Antibody Fv variants against Chitinophaga thiamine-phosphate pyrophosphorylase

The starting design is an antibody Fv that sits on a mostly helical face of thiamine-phosphate pyrophosphorylase from Chitinophaga, touching it with all three VH CDRs, two VL CDRs and a VL framework residue. All structures here are computed, and every statement about binding comes from a prediction, not a measurement.

Target: MRHIAITMLLIITHPEHVPNETQLWQQLLHAGADAILLRKPQWPPENYAQVLEQTDPVCYSKIMIAGHWELYQHFGLMGVHLSGQQQEQTDEQLIAEYRRQGCRTSTGIHNVAALPLAGNAWDYLLLSPVFDSISKPGYKAQIPPGFKLQKNDCNAKVLALGGVDSTNAAQAKQMGFDGLALLGSIWQTPATAVQQLQHIKSIWNDPML

Starting design: VH: QVQLQESGPGLVKPSETLSLTCTVSGFSVRGPILHWVRQAPGKGLEWLGVIWPDGKTKYNTPFTSRLTISVDTSKNQFSLKLSSVTAADTAVYYCARGPGMSIRHWGQGTLVTVSS VL: EIVLTQSPDFQSVTPKEKVTITCRASQSVSKWLHWYQQKPDQSPKLLIKHASTLLSGIPSRFSGSGSGTDFTLTINSLEAEDAATYYCQQLQAFPPTFGQGTKLEIK

In silico complex, binder last:
Amino acid sequence: MRHIAITMLLIITHPEHVPNETQLWQQLLHAGADAILLRKPQWPPENYAQVLEQTDPVCYSKIMIAGHWELYQHFGLMGVHLSGQQQEQTDEQLIAEYRRQGCRTSTGIHNVAALPLAGNAWDYLLLSPVFDSISKPGYKAQIPPGFKLQKNDCNAKVLALGGVDSTNAAQAKQMGFDGLALLGSIWQTPATAVQQLQHIKSIWNDPML
Amino acid sequence: QVQLQESGPGLVKPSETLSLTCTVSGFSVRGPILHWVRQAPGKGLEWLGVIWPDGKTKYNTPFTSRLTISVDTSKNQFSLKLSSVTAADTAVYYCARGPGMSIRHWGQGTLVTVSS
Amino acid sequence: EIVLTQSPDFQSVTPKEKVTITCRASQSVSKWLHWYQQKPDQSPKLLIKHASTLLSGIPSRFSGSGSGTDFTLTINSLEAEDAATYYCQQLQAFPPTFGQGTKLEIK
């Protein structure tokens, strides 16, 4: 009998408003996404609150929010994602205290060399870009040929971000990522977002990998 | 139409457990975020605690050892139990619903008197 | 814990007057402040969320302003049915606390 590895399929929201996106978040979670990362970089905190008030509360335990610690508490969300800049501005002892209280924590990294330095403050690390750089001249590789993810005492789940879609999800798994963070492949065509997620999930879960 | 109604004994003896039930209609108790709030006679509002759809609870600090909020989905009800009551627990008790900590729908309230 | 202090505690008012109620927080609550109205023998009713956003169905004579530590609820032309106790509530930090209330009565 196959032992099921714990996998993380994270959906990052479109940076701008998408019509009916709160209904789509619920549909994506039902279809097999493990969490939504609510990230709207140009939005003031009031807009985050308004969209969460329009969201079915059953979704809250699977929503990570980008910054805005008070809204994590206000709505009883899954956790908080910090950008590199927010991470530098946040006391490590505060992050650890929130984790002790059950807050899931995540941040982005841009170089695999950062993995040993991440410590145990994070539940999720989003490594980007993984795939956009393969097709672009002048990409400064943090992902060498034949790459296999080496976690070296890092307990965080490491998610592949950047250009991830159905054509490369199998490659991300073969590299040793613990899951995927999906943005463009989901939101490029919102009408097919659920079908795209299901397709990517079936590739990721293929037992012949 | 959304409605919430509190029920339970109006008189509770000191040191006993205050037990209230909120019966809801127009929605399922599994859907929203649900609150208990109280108001001592002639005093202001005091938030007691909340329960989320996944069953997680969070209580105001003075009540963490005495308060339990729970849901009975088969009866479409949620409840409050406050143990070891004193006269200071005499209040009107409201059940209410979110979203979040924004309390938009309130029950009519029920007075509970703690007295010998 | 964040303490909210309202002023005045009590005010006797005349219909059609402009009424101003203040709420001061012991530390910044940003915009995370709500206003509730409680008429005699009734449960509270949410009027204003996030300092200044009027809920649907609330008369336009109500308005809210402020951010940080100092907030104001204004009733621009008081009507008799506005006689009630008004509470502010902060949601910046757990637990969500209420002000002590401001009671308005009609002269």
């Amino acid at each position: 009998m196959r032992h099921i590895a714990i996998t993380m399929l994270l959906i990052i929201t479109h940076p701008e408003h998408v019509p009916n996106e709160t209904q789509l978040w619920q549909q994506l979670l039902h279809a097999g996404a493990d969490a939504i990362l609510l990230r709207k970089p140009q939005w003031p905190p009031e807009n985050y609150a308004q969209v969460l008030e329009q969201t079915d509360p059953v979704c809250y335990s699977k929503i990570m929010i980008a910054g805005h610690w008070e809204l994590y508490q206000h709505f009883g969300l899954m956790g908080v994602h910090l950008s590199g800049q927010q991470q530098e501005q946040t006391d490590e002892q505060l992050i650890a205290e929130y984790r002790r209280q059950g807050c899931r924590t995540s941040t982005g990294i841009h170089n695999v060399a950062a993995l040993p330095l991440a410590g145990n403050a994070w539940d999720y690390l989003l490594l980007s870009p993984v795939f956009d750089s393969i097709s672009k001249p002048g990409y400064k590789a943090q992902i060498p040929p034949g790459f296999k993810l080496q976690k070296n005492d890092c307990n965080a789940k490491v998610l592949a971000l950047g250009g991830v879609d159905s054509t490369n999800a199998a490659q991300a798994k073969q590299m040793g990522f613990d899951g995927l963070a999906l943005l463009g492949s989901i939101w490029q065509t919102p009408a097919t977002a659920v079908q795209q997620l299901q397709h990517i999930k079936s590739i990721w879960n293929d037992p012949m990998l | 139409q959304v409605q919430l109604q509190e029920s339970g004994p109006g008189l509770v003896k000191p040191s006993e457990t205050l037990s209230l039930t909120c019966t809801v209609s127009g929605f399922s108790v599994r859907g929203p975020i649900l609150h208990w709030v109280r108001q001592a006679p002639g005093k202001g509002l005091e938030w007691l605690g909340v329960i989320w759809p996944d069953g997680k609870t969070k209580y105001n600090t003075p009540f963490t050892s005495r308060l339990t909020i729970s849901v009975d989905t088969s009866k479409n009800q949620f409840s409050l139990k406050l143990s070891s009551v004193t006269a200071a627990d005499t209040a009107v008790y409201y059940c209410a619903r979110g979203p979040g900590m924004s309390i938009r729908h309130w029950g009519q309230g029920t007075l509970v008197t703690v007295s010998s | 814990e964040i303490v909210l202090t309202q002023s005045p505690d009590f005010q006797s008012v005349t219909p059609k007057e402009k009424v101003t109620i203040t709420c001061r927080a012991s530390q910044s609550v940003s915009k995370w402040l709500h206003w509730y109205q409680q008429k005699p023998d009734q449960s509270p009713k949410l009027l204003i969320k996030h300092a200044s956003t009027l809920l649907s169905g609330i008369p336009s004579r109500f308005s809210g302003s402020g951010s940080g530590t100092d907030f104001t609820l204004t009733i621009n032309s008081l009507e008799a049915e506005d006689a009630a106790t008004y509470y502010c509530q902060q949601l910046q930090a757990f637990p969500p606390t209420f002000g002590q209330g401001t009671k308005l009565e009609i002269k």

Numbering is sequential along each chain, and residues not marked VH or VL belong to the target. VH Ile33 rests on Tyr60, VH Trp52 covers Phe75 and Gly76, and CDR-H3 reaches Glu53 and His74. VL Trp32 lies across the helices carrying Ala49 and Glu70, while VL Lys49 forms a salt bridge with Glu53. Each trial modifies the best design so far, called the reference.

Trial 1 combines VH P53F in CDR-H2 with VH M101S in CDR-H3. The proline rests against Pro57 and Val58, and the methionine against His74. The variant scores below the reference and is dropped. It cannot be placed reliably, so its contacts are unknown. Crowding by the phenylalanine or loss of the methionine's packing could be responsible.

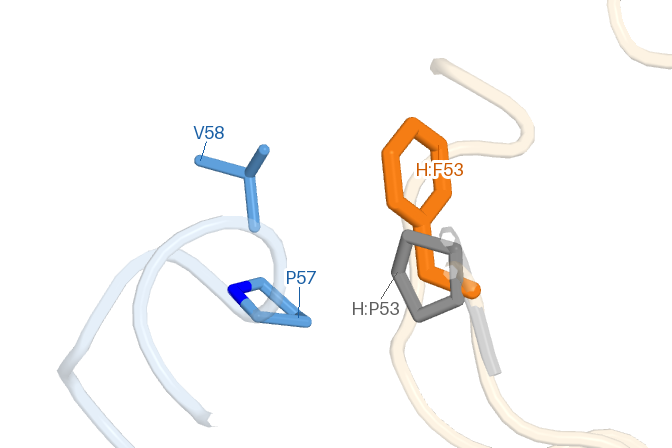
VH P53F beside Pro57 and Val58, with the old side chain gray, the new one orange and target residues blue. These views use one predicted model apiece and draw its polar contacts as dashes; a bond that most other predictions lack is treated as absent in the text.

Trial 2 makes VH P99K in CDR-H3, where the proline lies against Glu53. Predicted affinity is higher, and the variant becomes the reference. The lysine also lies against Glu53, without a salt bridge. The benefit may come from relieving the loop of proline's backbone constraint more than from adding a charge.

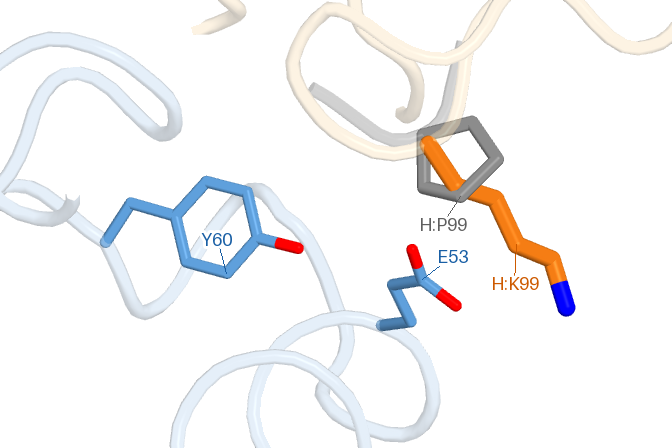
VH P99K with Glu53 and Tyr60.

In trial 3, VL L91F replaces a CDR-L3 leucine that contacts His74. The substitution is predicted to be harmful, and the leucine stays. No dependable pose emerges, though an aromatic ring may be too bulky for the space beside His74.

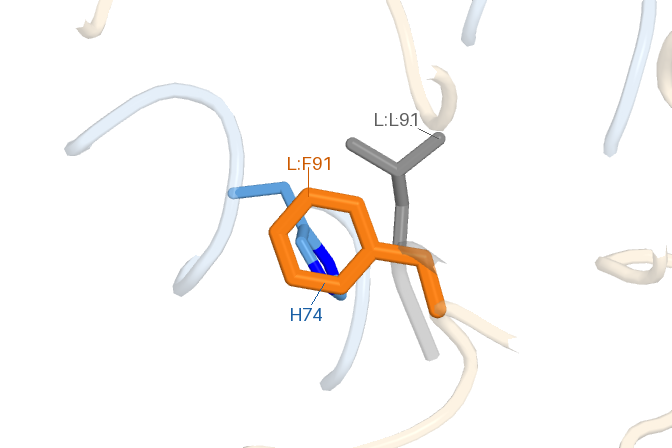
VL L91F beside His74.

Trial 4 tests VL K31S in CDR-L1, where the lysine only grazes Glu46. The variant scores far below the reference and is set aside. Its placement is uncertain. Losing a positive charge near the glutamate may matter, but so light a contact does not readily explain so large a drop.

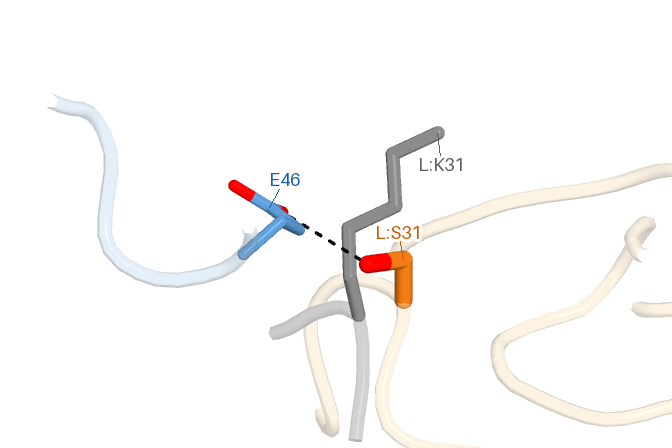
VL K31S beside Glu46.

Trial 5 pairs VH G31S in CDR-H1 with VH G98Q in CDR-H3. The first glycine brushes Asp56, Pro57 and Val58, and the second has no consistent contact. Predicted affinity is much higher, and both substitutions are kept. VH Gln98 hydrogen-bonds to the backbone of His74, while VH Ser31 just reaches Pro57 and Val58. VH Trp52 now packs against His74 and shifts its hydrogen bond from the backbone of Phe75 to that of His74. VH Ile33 picks up Phe75, and VH Pro53 loses Val58. The glutamine's bond is a plausible contributor, but this trial does not separate the two substitutions.

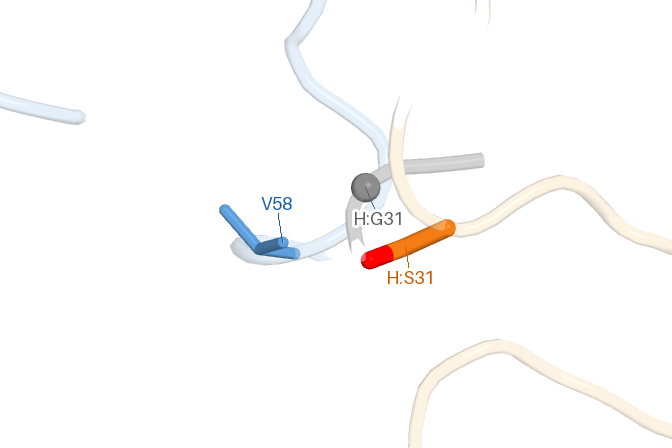
VH G31S beside Val58.

Trial 6 makes VL L91S, at a leucine that now both touches His74 and hydrogen-bonds to it through its own backbone. The variant scores above the reference and replaces it. Serine preserves both interactions, although VH Trp52 no longer packs against His74. Together with the phenylalanine result, this suggests a tight site that suits a small side chain.

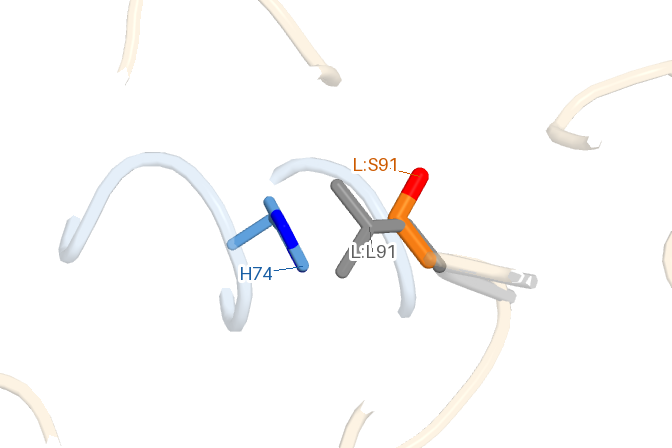
VL L91S beside His74.

Trial 7 introduces VH I103L at a CDR-H3 position with no lasting target contact. The change is predicted to be harmless but brings no gain, so it is not kept. Leucine makes no lasting contact either, which probably explains why the two similar side chains are interchangeable.

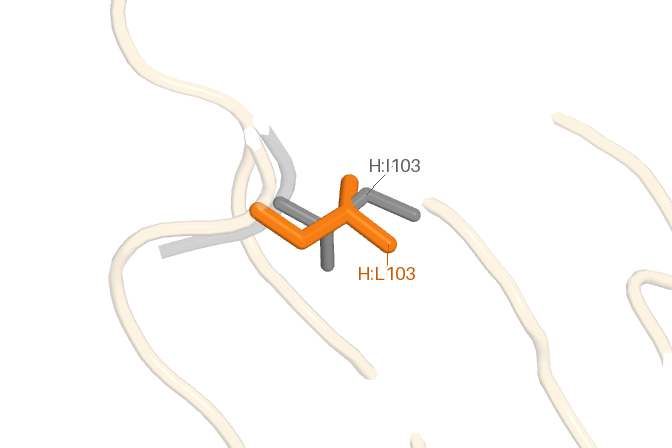
VH I103L, with no target residue near enough to draw.

In trial 8, VL W32R replaces the CDR-L1 tryptophan that spans Pro45, Glu46, Ala49, Glu70 and Leu71 and hydrogen-bonds to Glu70. Predicted affinity is far lower, and the tryptophan stays. Arginine forms a salt bridge with Glu70 but covers only that residue, and VL Ser91 loses its packing against His74. A charge pair apparently cannot replace a broad ring bridging two helices.

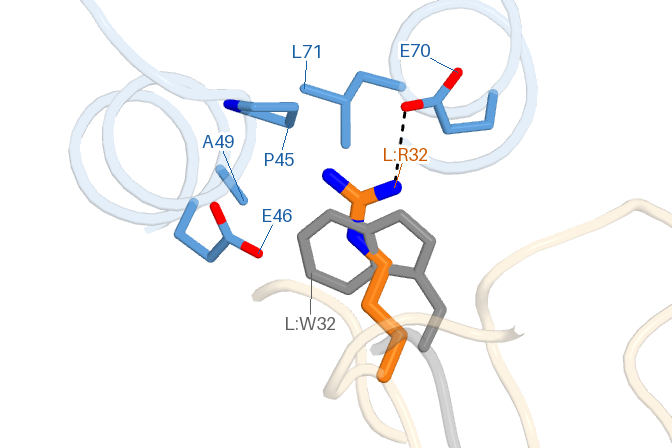
VL W32R with Pro45, Glu46, Ala49, Glu70 and Leu71.

Trial 9 tests VL F94P in CDR-L3, where the phenylalanine leans on Gln73 and His74. The variant scores about level with the reference, which is retained. Proline keeps only the Gln73 contact, so the aromatic ring's contact with His74 seems to add little.

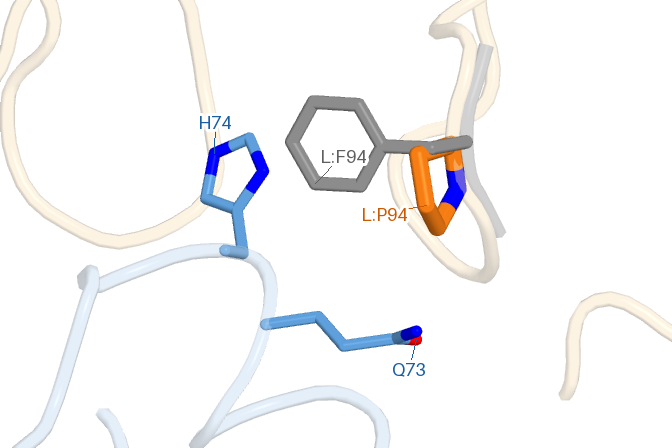
VL F94P with Gln73 and His74.

Trial 10 makes VH Q98I, replacing the glutamine that hydrogen-bonds to the His74 backbone. This is predicted to be very harmful and is not adopted. Isoleucine touches His74 without the bond, and VL Ser91 stops packing against that residue. Nonpolar contact appears to be a poor exchange for a polar bond here.

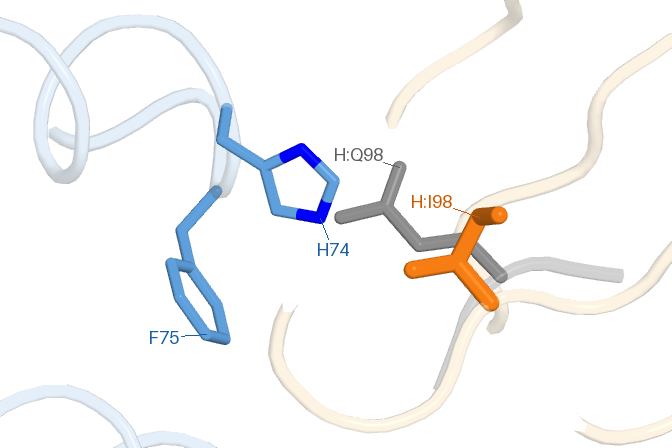
VH Q98I with His74 and Phe75.

Trial 11, VH Q98V, puts a smaller branched side chain in place of the same His74-bonded glutamine. It scores far below the reference, which stands. Valine likewise touches His74 without bonding. VH Trp52 regains packing against His74 and the VH Gly100 backbone bonds to Glu53, but VH Ile33 loses Tyr60, VH Asp54 loses Ser61 and VH Met101 loses Phe75. Without the glutamine, VH seems to settle into a poorer fit.

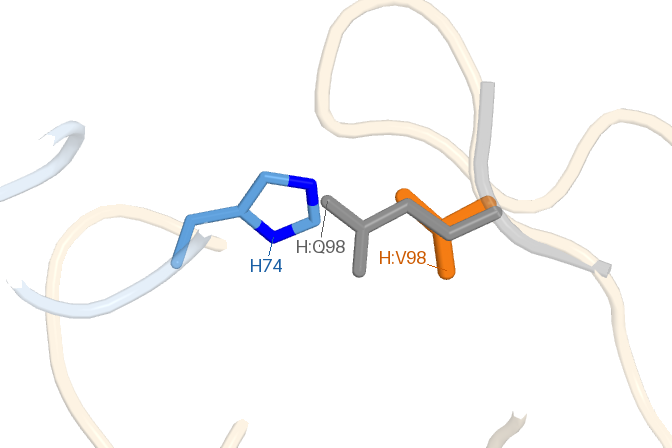
VH Q98V beside His74, with the old binder laid onto the new pose.

Trial 12 makes VH P32A in CDR-H1, at a proline with no persistent target contact. The substitution is predicted to be helpful and joins the reference. Alanine only skims Pro57, but neighbouring VH Ser31 gains a hydrogen bond to Asp56, while VH Lys99 eases away from Glu53. Removing the proline may let the loop bring the serine into position.

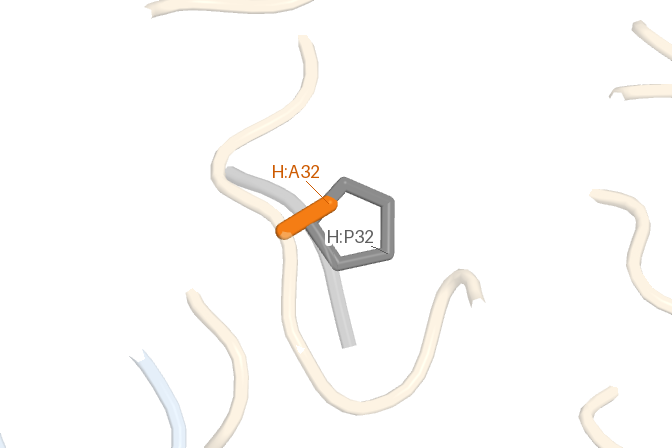
VH P32A, with no target residue near enough to draw.

In trial 13, VH K56R changes a CDR-H2 lysine that lightly touches Gly76 and Leu77. Predicted affinity is essentially unchanged, and the lysine stays. Arginine lies against Gly76 and hydrogen-bonds to the backbones of both loop residues. The cost of ordering and desolvating a long side chain may offset these bonds.

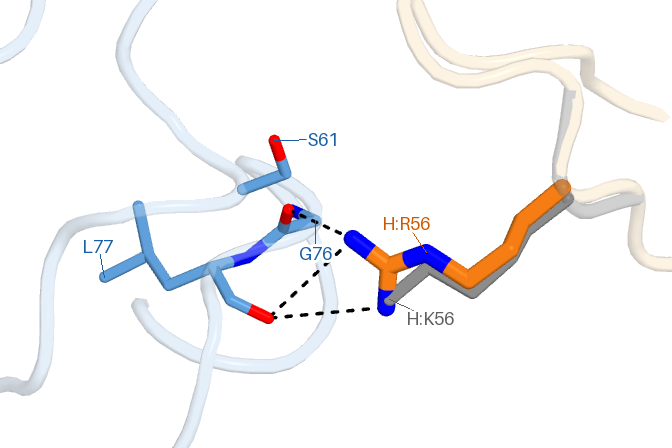
VH K56R with Ser61, Gly76 and Leu77.

Trial 14 tests VH Q98D, exchanging the glutamine bonded to the His74 backbone for a shorter, acidic residue. Predicted affinity is much lower, so the glutamine remains. Aspartate touches and hydrogen-bonds to His74, but the bond to the backbone is gone. VH Ser31 loses its bond to Asp56, VH Trp52 loses Phe75 and VH Asp54 loses Ser61. VH Lys99 returns to Glu53 and VL Lys31 forms a salt bridge with Glu46, without making up the difference. All three replacements suggest that the site needs the reach and neutral amide of glutamine.

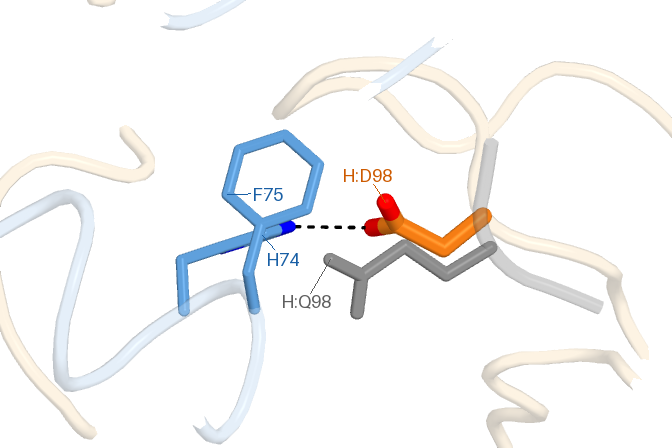
VH Q98D with His74 and Phe75.

Trial 15 makes VL A93S in CDR-L3, where the alanine is in marginal contact with His74. The change is predicted to be neutral and is left out. Serine finds no stable partner on the target, although VH Trp52 gains a hydrogen bond to the Phe75 backbone. The position seems peripheral enough to accept either small residue.

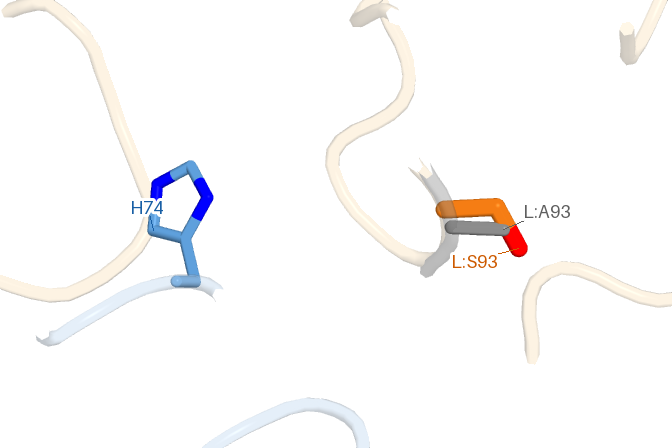
VL A93S beside His74.

In trial 16, VH K99Q replaces the lysine that now only grazes Glu53. The variant scores about the same as the reference and is not carried forward. Glutamine packs against Glu53. Since a neutral residue does as well, the earlier gain here probably came from removing proline.

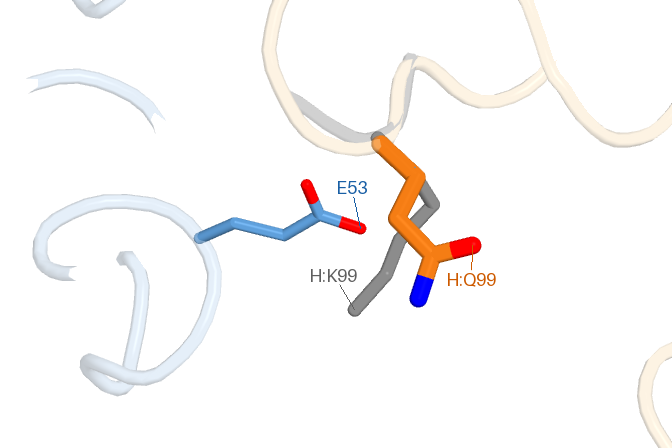
VH K99Q beside Glu53.

The best design is the reference set in trial 12, which carries VH G31S, P32A, G98Q and P99K together with VL L91S. It scores far above the starting design, and its interface is predicted with confidence.

Final design: VH: QVQLQESGPGLVKPSETLSLTCTVSGFSVRSAILHWVRQAPGKGLEWLGVIWPDGKTKYNTPFTSRLTISVDTSKNQFSLKLSSVTAADTAVYYCARQKGMSIRHWGQGTLVTVSS VL: EIVLTQSPDFQSVTPKEKVTITCRASQSVSKWLHWYQQKPDQSPKLLIKHASTLLSGIPSRFSGSGSGTDFTLTINSLEAEDAATYYCQQSQAFPPTFGQGTKLEIK

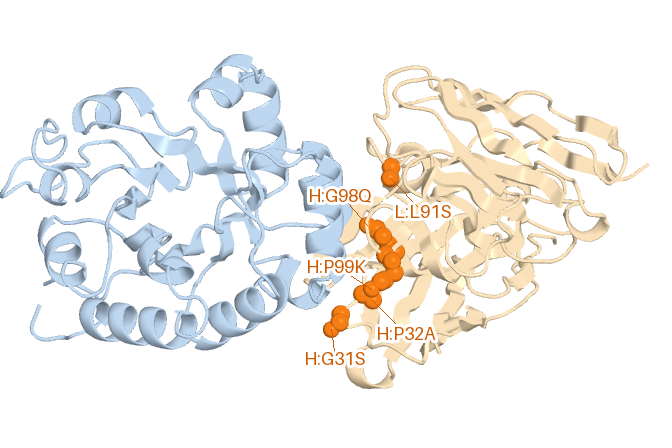
The final complex, with the target pale blue, the binder pale orange and the side chains that differ from the start as orange spheres.

On this target, the predictions favor a binder that surrounds His74 and covers the adjacent helices. They most clearly favor glutamine at VH 98, reaching the His74 backbone, and tryptophan at VL 32, lying across Pro45, Glu46, Ala49, Glu70 and Leu71. They also prefer a small serine at VL 91, lysine at VL 31 near Glu46, and residues other than proline at VH 32 and VH 99. The modelled interface is completed by hydrophobic packing from VH Ile33, Trp52, Pro53 and Met101, the hydrogen bond from VH Ser31 to Asp56, and the salt bridge from VL Lys49 to Glu53, though none of these is tested alone. The substitutions tried at VH 56, VH 103, VL 93 and VL 94 make little predicted difference. The predictions weigh against branched nonpolar residues or aspartate at VH 98, arginine at VL 32, serine at VL 31, phenylalanine at VL 91, and the pairing of VH P53F with VH M101S.